Engineer: A leucine projects from a helix of the target, a DUF86 domain-containing protein, with charged side chains nearby and a nanobody set against it.

The target sequence is: MAQLIRITPNKARAASILRMVESTLEMISMLDANRFPSHIVREYYEALRELISIRLLLDGYIVKGEGAHKHMIHYLGEKNLLPLEDRKLIDELREIRNHISYDGFFVEAAYLQRKRLPILDVVTKLKKLISV

The starting nanobody is: EVQLVESGGGLVQPGGSLRLSCAASGSISDLNNMAWYRQAPGKGRELVAGILSSGDTIYADSVKGRFTISRDNAKNTLYLQMNSLRPEDTAVYYCAFFIWRPGTGYSYDYWGQGTLVTVSS

Folding the sequences together gives this model.
Amino acid sequence: MAQLIRITPNKARAASILRMVESTLEMISMLDANRFPSHIVREYYEALRELISIRLLLDGYIVKGEGAHKHMIHYLGEKNLLPLEDRKLIDELREIRNHISYDGFFVEAAYLQRKRLPILDVVTKLKKLISV
Amino acid sequence: EVQLVESGGGLVQPGGSLRLSCAASGSISDLNNMAWYRQAPGKGRELVAGILSSGDTIYADSVKGRFTISRDNAKNTLYLQMNSLRPEDTAVYYCAFFIWRPGTGYSYDYWGQGTLVTVSS
């Protein structure tokens, strides 16, 4: 069961994670979307998850336990930080990433073509939520 | 319903410029995201440039600094200004609009028929 655990807000840790997120986004931009759509979608989800965790760190929280990723998305809704449709997209990506991990699911290039701009829009919104 | 028609393609020498236009039959002020994609012979369709719902613009690394995406809501038109064109920019260029509509799911997309750009000496 996932738990929201109170901590001292940690700007240094948040900044470190943001540097990794930027590195991940750079790597994605170098990948061929027609050859590696599954890898790109998975890495976009990881970037989104890490951006959410930065916002939590700045708010003085971490999430631990089973279902932590889903609880992080729920937190954004409870705090009115991200619109429902954007949260639904993140949750869709979370489910796809789980299917890749468990079922060997392959994402088609057409899916990435349809979702890339909506995904980047959410990335931009989350980056604005964590900027000082 | 939105229908999209691209124009402005053609044959141009390397280093030249073209301006692509995408006319929409509906209002583009309510659309979430707009983009230009391209498809070169024997390759898959790839993102060239986009306008996010925030108004921010994004570009593929291969075109950054050379191409500019913009919109004119009064004319219902999306543009792609292409400067310093290279042979590898040769492709059919498509405009695309992406919308959230509550009754139809999370998102769906509209695509134009495409306009050919050929960069050749």

Numbering runs sequentially along each chain, with no antibody scheme. How does the binder meet that leucine?

Analyst: The target's Leu117 lies against the binder's Asn33, Leu47, Leu52 and Ile58. Every structure and effect on binding here comes from computation, not experiment.

Engineer: The first round is D109W, in CDR3. Is it harmful or helpful to the complex?

Analyst: Harmful, by prediction. The binder's Asp109 rests against the target's Arg114, while the tryptophan variant cannot be placed reliably. A small acid plausibly suits that positive neighbor better than a bulky ring. The starting design remains the running best.

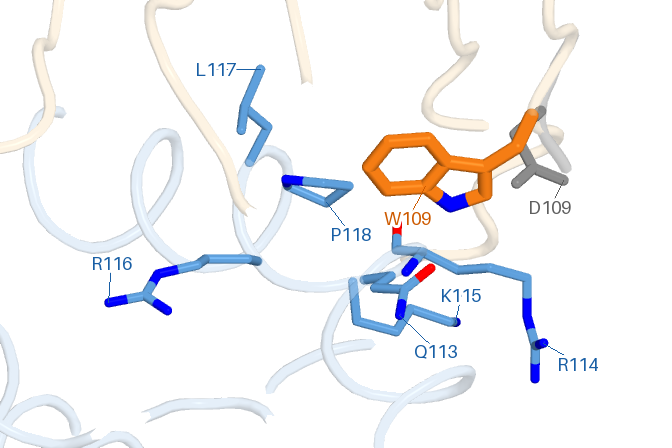
D109W laid onto the earlier pose near the target's Arg114, with the old side chain gray, the new one orange and target residues blue. These views use one predicted model apiece and draw its polar contacts as dashes; the discussion ignores those that don't recur across predictions.

Engineer: Is the L52V variant, in CDR2, a stronger binder?

Analyst: No, it is predicted to be weaker. The binder's Leu52 reaches the target's Leu117, Leu120 and Asp121. Valine leaves the pose uncertain, perhaps because it is too short to span that patch.

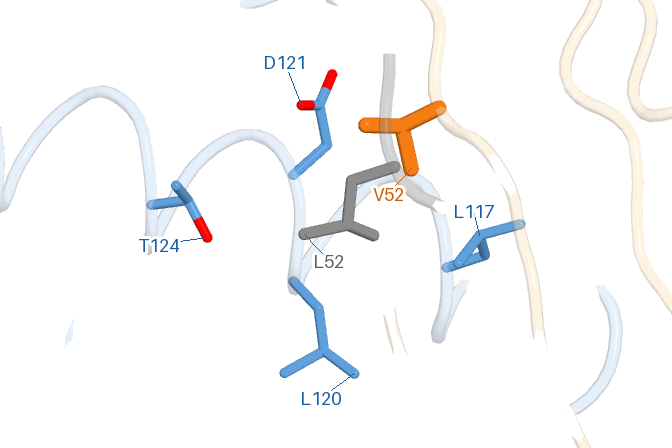
L52V with the target's Leu117, Leu120, Asp121 and Thr124.

Engineer: What does S54L, also in CDR2, do to binding strength?

Analyst: Predicted strength increases. The binder's Ser54 only grazes the target's Asp121 and Lys128, whereas leucine lies against Lys125 and Lys128. Lysine has a long hydrocarbon stem that a nonpolar neighbor can cover, which may outweigh the contacts lost with the target's Leu89, Leu117 and Leu120. S54L joins the running best.

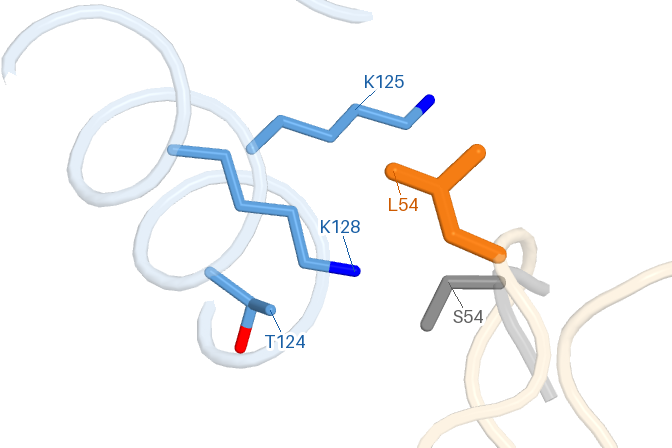
S54L with the target's Thr124, Lys125 and Lys128.

Engineer: Does L52Y help or harm the complex?

Analyst: It does great harm in the prediction. In the running best, the binder's Leu52 nestles against the target's Leu117, Asp121 and Thr124. Tyrosine yields no dependable pose, suggesting that its long, rigid ring does not fit there.

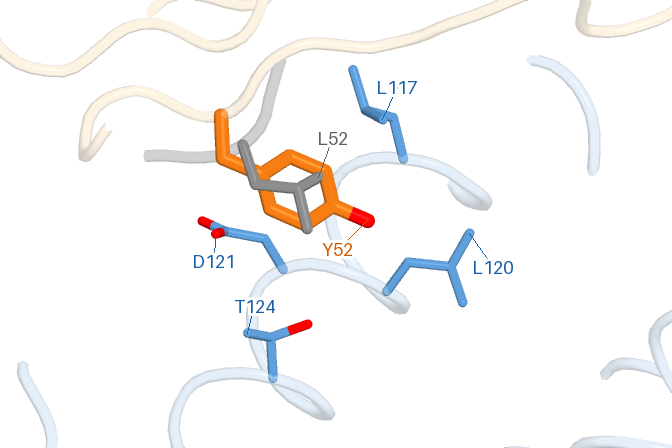
L52Y laid onto the earlier pose, with the target's Leu117, Leu120, Asp121 and Thr124.

Engineer: Does S53L, next door, make a stronger binder?

Analyst: No, a weaker one is expected. The binder's Ser53 hydrogen-bonds to the target's Asp121 through both backbone and side chain. Leucine keeps the backbone bond and touches Asp121, but has no hydroxyl to offer. Other contacts shift both ways, and the salt bridge from the binder's Asp56 to the target's Lys128 disappears. The lost polar pairings probably explain the drop.

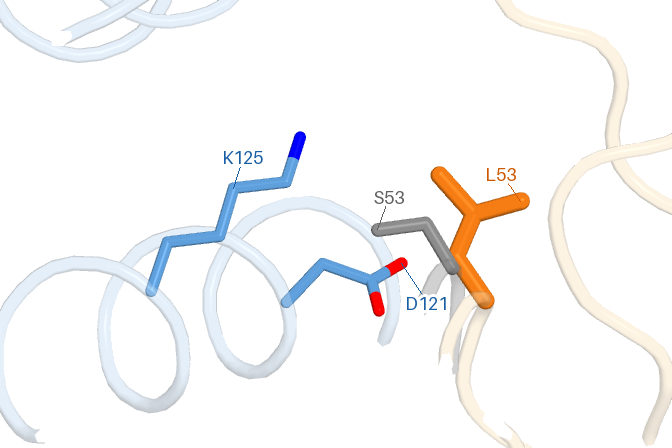
S53L with the target's Asp121 and Lys125.

Engineer: How does I58F, in CDR2, affect binding strength?

Analyst: Computed strength is essentially unaffected. The binder's Ile58 touches the target's Leu117 and Leu120, while phenylalanine keeps only Leu120. Elsewhere the binder gains contacts with the target's Gln113, Arg116 and Thr124, so the changes may cancel. Isoleucine stays.

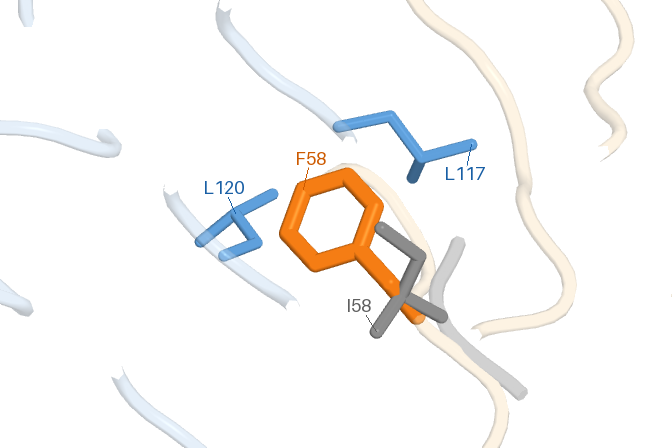
I58F with the target's Leu117 and Leu120.

Engineer: Is G105Q, in CDR3, helpful or harmful?

Analyst: Harmful, as modelled. Neither glycine nor glutamine holds a lasting contact with the target, and the binder even picks up contacts with the target's Leu89 and Thr124. The contacts don't explain this result. Glycine may allow a loop shape that glutamine resists.

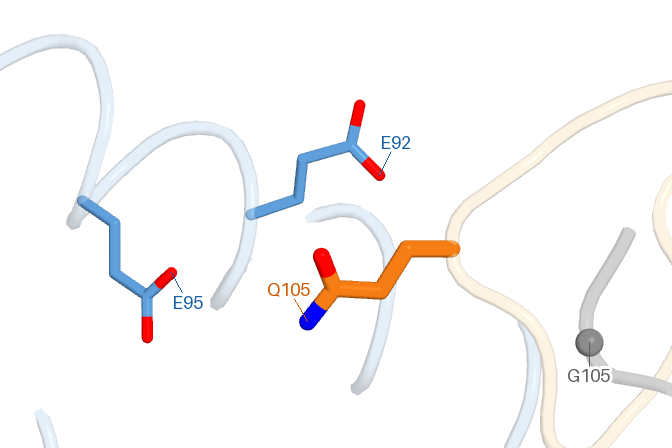
G105Q with the old binder laid onto the new pose, near the target's Glu92 and Glu95.

Engineer: Is the A35Y variant, in CDR1, a stronger binder?

Analyst: No, it is predicted to be far weaker. The binder's Ala35 just brushes the target's Leu117, and with tyrosine the complex has no trustworthy arrangement. Light contact need not mean spare room, and the ring probably crowds the space Leu117 occupies.

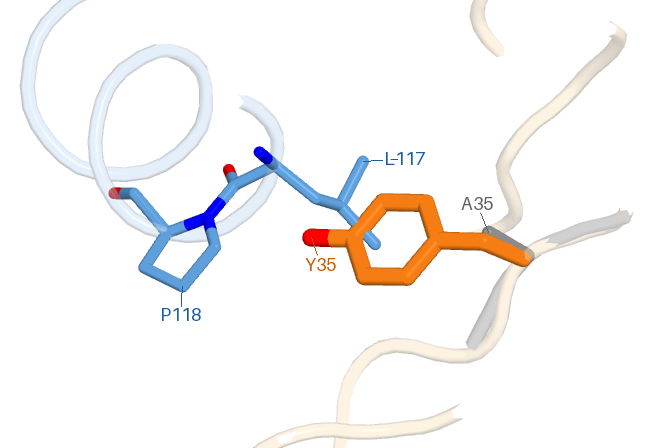
A35Y laid onto the earlier pose, with the target's Leu117 and Pro118.

Engineer: What is the impact of L52A?

Analyst: Predicted binding strength falls sharply. The binder's Leu52 covers the target's Leu117, Asp121 and Thr124, and the alanine variant settles into no clear pose. A methyl group presumably leaves a gap, consistent with the milder loss from valine.

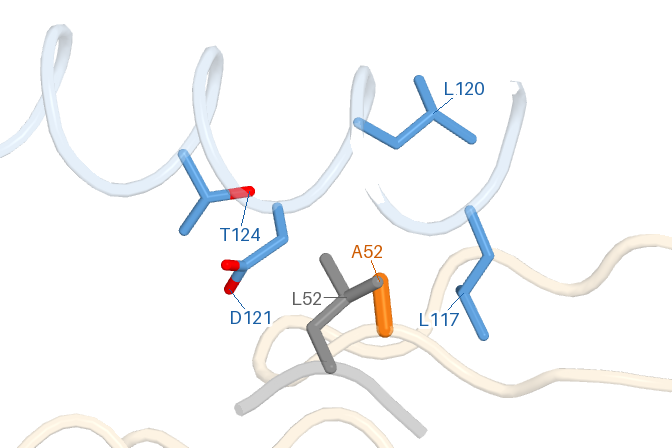
L52A with the target's Leu117, Leu120, Asp121 and Thr124.

Engineer: Does L54M harm or help?

Analyst: Neither, the prediction is roughly neutral. Methionine lies along the target's Lys125 and Lys128 just as the binder's Leu54 does. Either nonpolar chain seems able to cover those stems, and the running best keeps leucine.

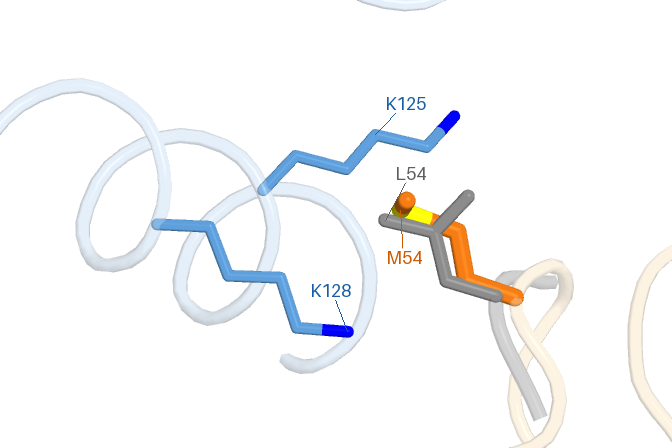
L54M with the target's Lys125 and Lys128.

Engineer: Does N33S, in CDR1, give a stronger binder?

Analyst: Yes, stronger by prediction. The binder's Asn33 touches the target's Leu117 and Asp121, while serine keeps just Leu117. The binder's Phe98 trades the target's Arg114 for Pro118, and the backbone of its Gly105 gains a hydrogen bond to the target's Lys88. The smaller side chain may let CDR3 settle more comfortably. N33S is carried forward alongside S54L.

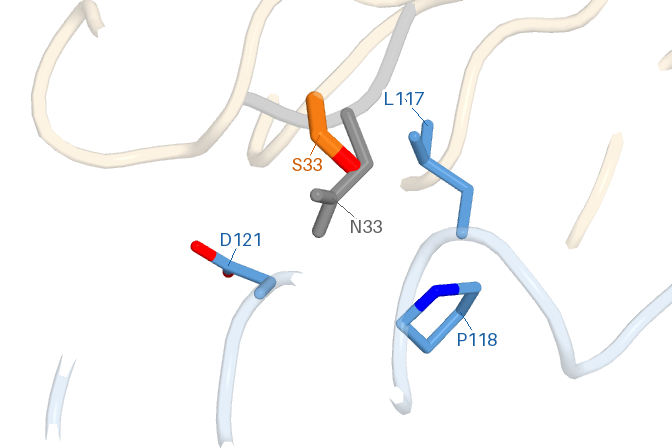
N33S with the target's Leu117, Pro118 and Asp121.

Engineer: What happens to binding strength with D109Y?

Analyst: It drops steeply in the model. The binder's Asp109 now forms a salt bridge with the target's Arg114 as well as resting against it. Tyrosine cannot supply that charge pairing, and its pose is unresolved.

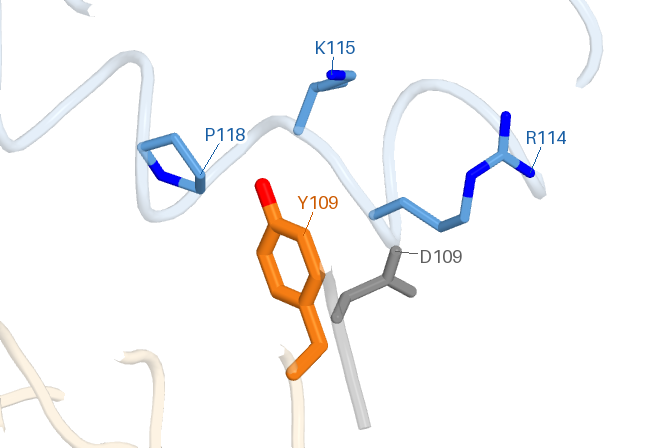
D109Y with the target's Arg114, Lys115 and Pro118.

Engineer: And is D109G harmful or helpful?

Analyst: Very harmful, the prediction says. Glycine removes the side chain that pairs with the target's Arg114, and again no reliable pose emerges. Since large and tiny replacements both lose, the missing negative charge is a likelier common cause than crowding.

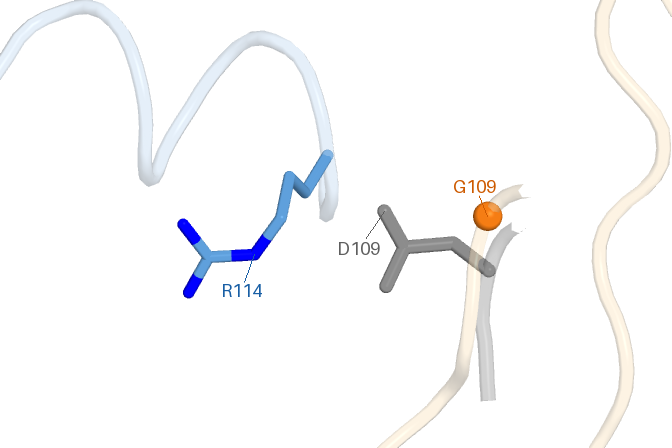
D109G with the target's Arg114.

Engineer: Is the D56Y variant, in CDR2, stronger?

Analyst: No, it is expected to bind much more weakly. The binder's Asp56 makes a salt bridge with the target's Lys128, and with tyrosine the placement becomes doubtful. Losing the charge is a plausible cause, though this edit cannot separate that from added bulk.

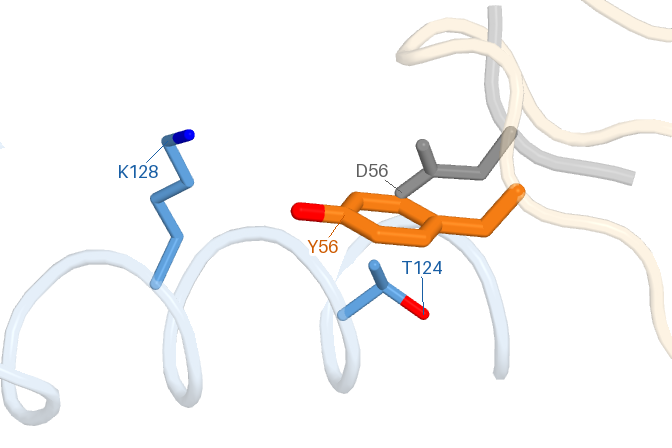
D56Y with the target's Thr124 and Lys128.

Engineer: How does W100K, in CDR3, change binding strength?

Analyst: Computed strength rises. The binder's Trp100 leans on the target's Glu85 and Lys88. Lysine keeps the Glu85 contact and forms salt bridges with the target's Asp86 and Asp121. The binder's Gly103 also gains a backbone hydrogen bond to Glu85, and its Tyr37 closes against the target's Gln113. These gains apparently outweigh the nearby like charge of the target's Lys125 and the hydrogen bond that the binder's Ser53 loses to it. W100K enters the running best.

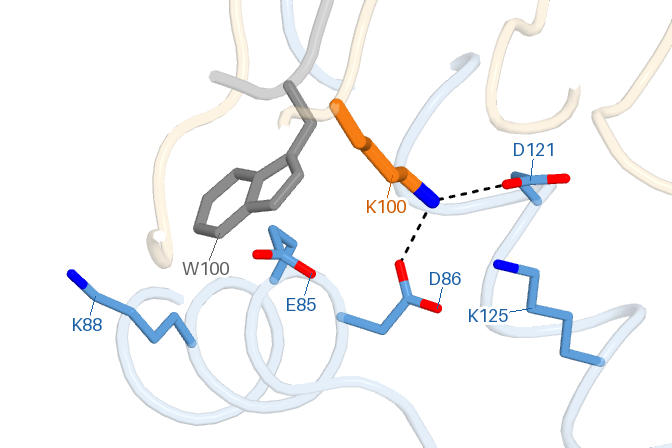
W100K with the target's Glu85, Asp86, Lys88, Asp121 and Lys125.

Engineer: Does S107A, in the same loop, help or harm?

Analyst: Neither, it is predicted to be about neutral. The binder's Ser107 only skims the target's Glu85, and alanine has no persistent contact, so the hydroxyl seems to contribute little. The binder's Asn32 gains a hydrogen bond to the target's Asp121 and its Ile58 touches Leu120, without clear benefit. Serine stays.

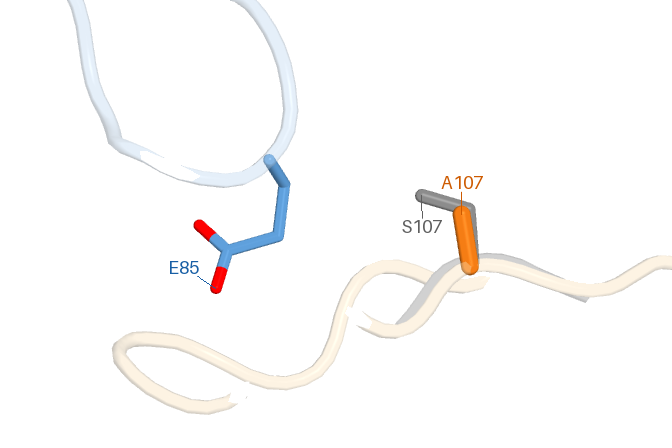
S107A with the target's Glu85.

Engineer: Is the L52F variant a stronger binder?

Analyst: No, far weaker by prediction. The binder's Leu52 fits against the target's Leu117, Leu120, Asp121 and Thr124, while phenylalanine gives no convincing pose. Tyrosine's hydroxyl was therefore probably not the sole problem. With smaller and aromatic replacements all losing, this spot appears to select for leucine's size and shape.

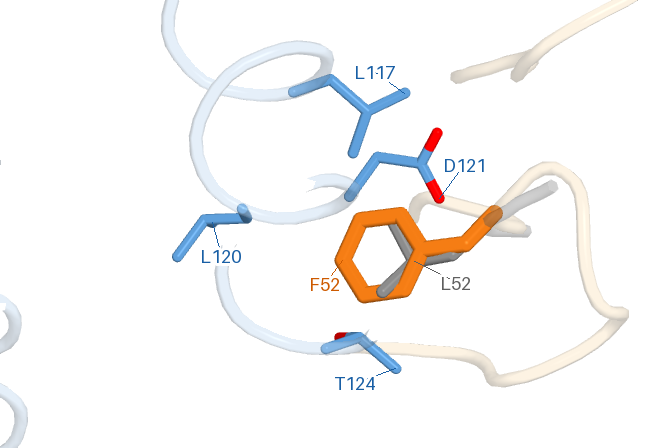
L52F with the target's Leu117, Leu120, Asp121 and Thr124.

Engineer: Which design is best overall?

Analyst: The one carrying S54L, N33S and W100K. Its predicted binding is far better than the starting design's, and its interface is modelled with confidence.

Its sequence is: EVQLVESGGGLVQPGGSLRLSCAASGSISDLNSMAWYRQAPGKGRELVAGILSLGDTIYADSVKGRFTISRDNAKNTLYLQMNSLRPEDTAVYYCAFFIKRPGTGYSYDYWGQGTLVTVSS

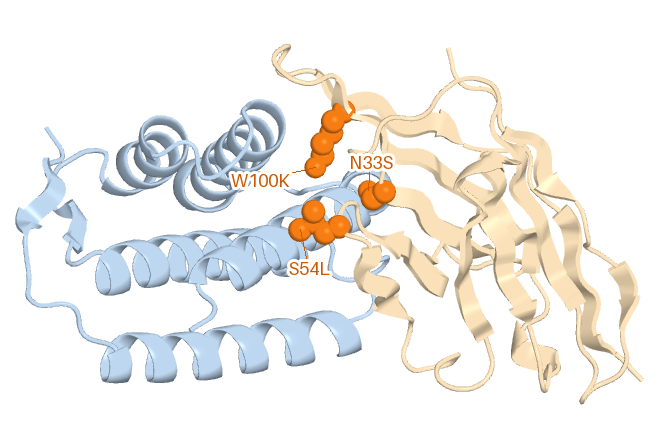
The whole final complex, with the target pale blue, the binder pale orange and side chains that differ from the start as orange spheres.

Engineer: What does this target want from a binder?

Analyst: The predictions favor a close fit around the target's Leu117, which the binder surrounds with Ser33, Ala35, Leu47, Leu52, Ile58 and Phe98. They favor leucine at binder position 52 and small side chains at 33 and 35, while 58 tolerates isoleucine or phenylalanine. Leucine or methionine at 54 suits the stems of the target's Lys125 and Lys128.

Around that core, they favor matched polar partners: the binder's Asp109 for the target's Arg114, Asp56 for Lys128, Ser53 for Asp121, and Lys100 for Asp86 and Asp121. The binder's backbone from Gly103 to Gly105 hydrogen-bonds to the target's Glu85, and its framework meets Gln113, Arg114 and Arg116.

The changes they disfavor in the binder are shrinking Leu52, putting an aromatic ring at 35 or 52, giving up the acid at 56 or 109, and replacing Ser53 with leucine or Gly105 with glutamine.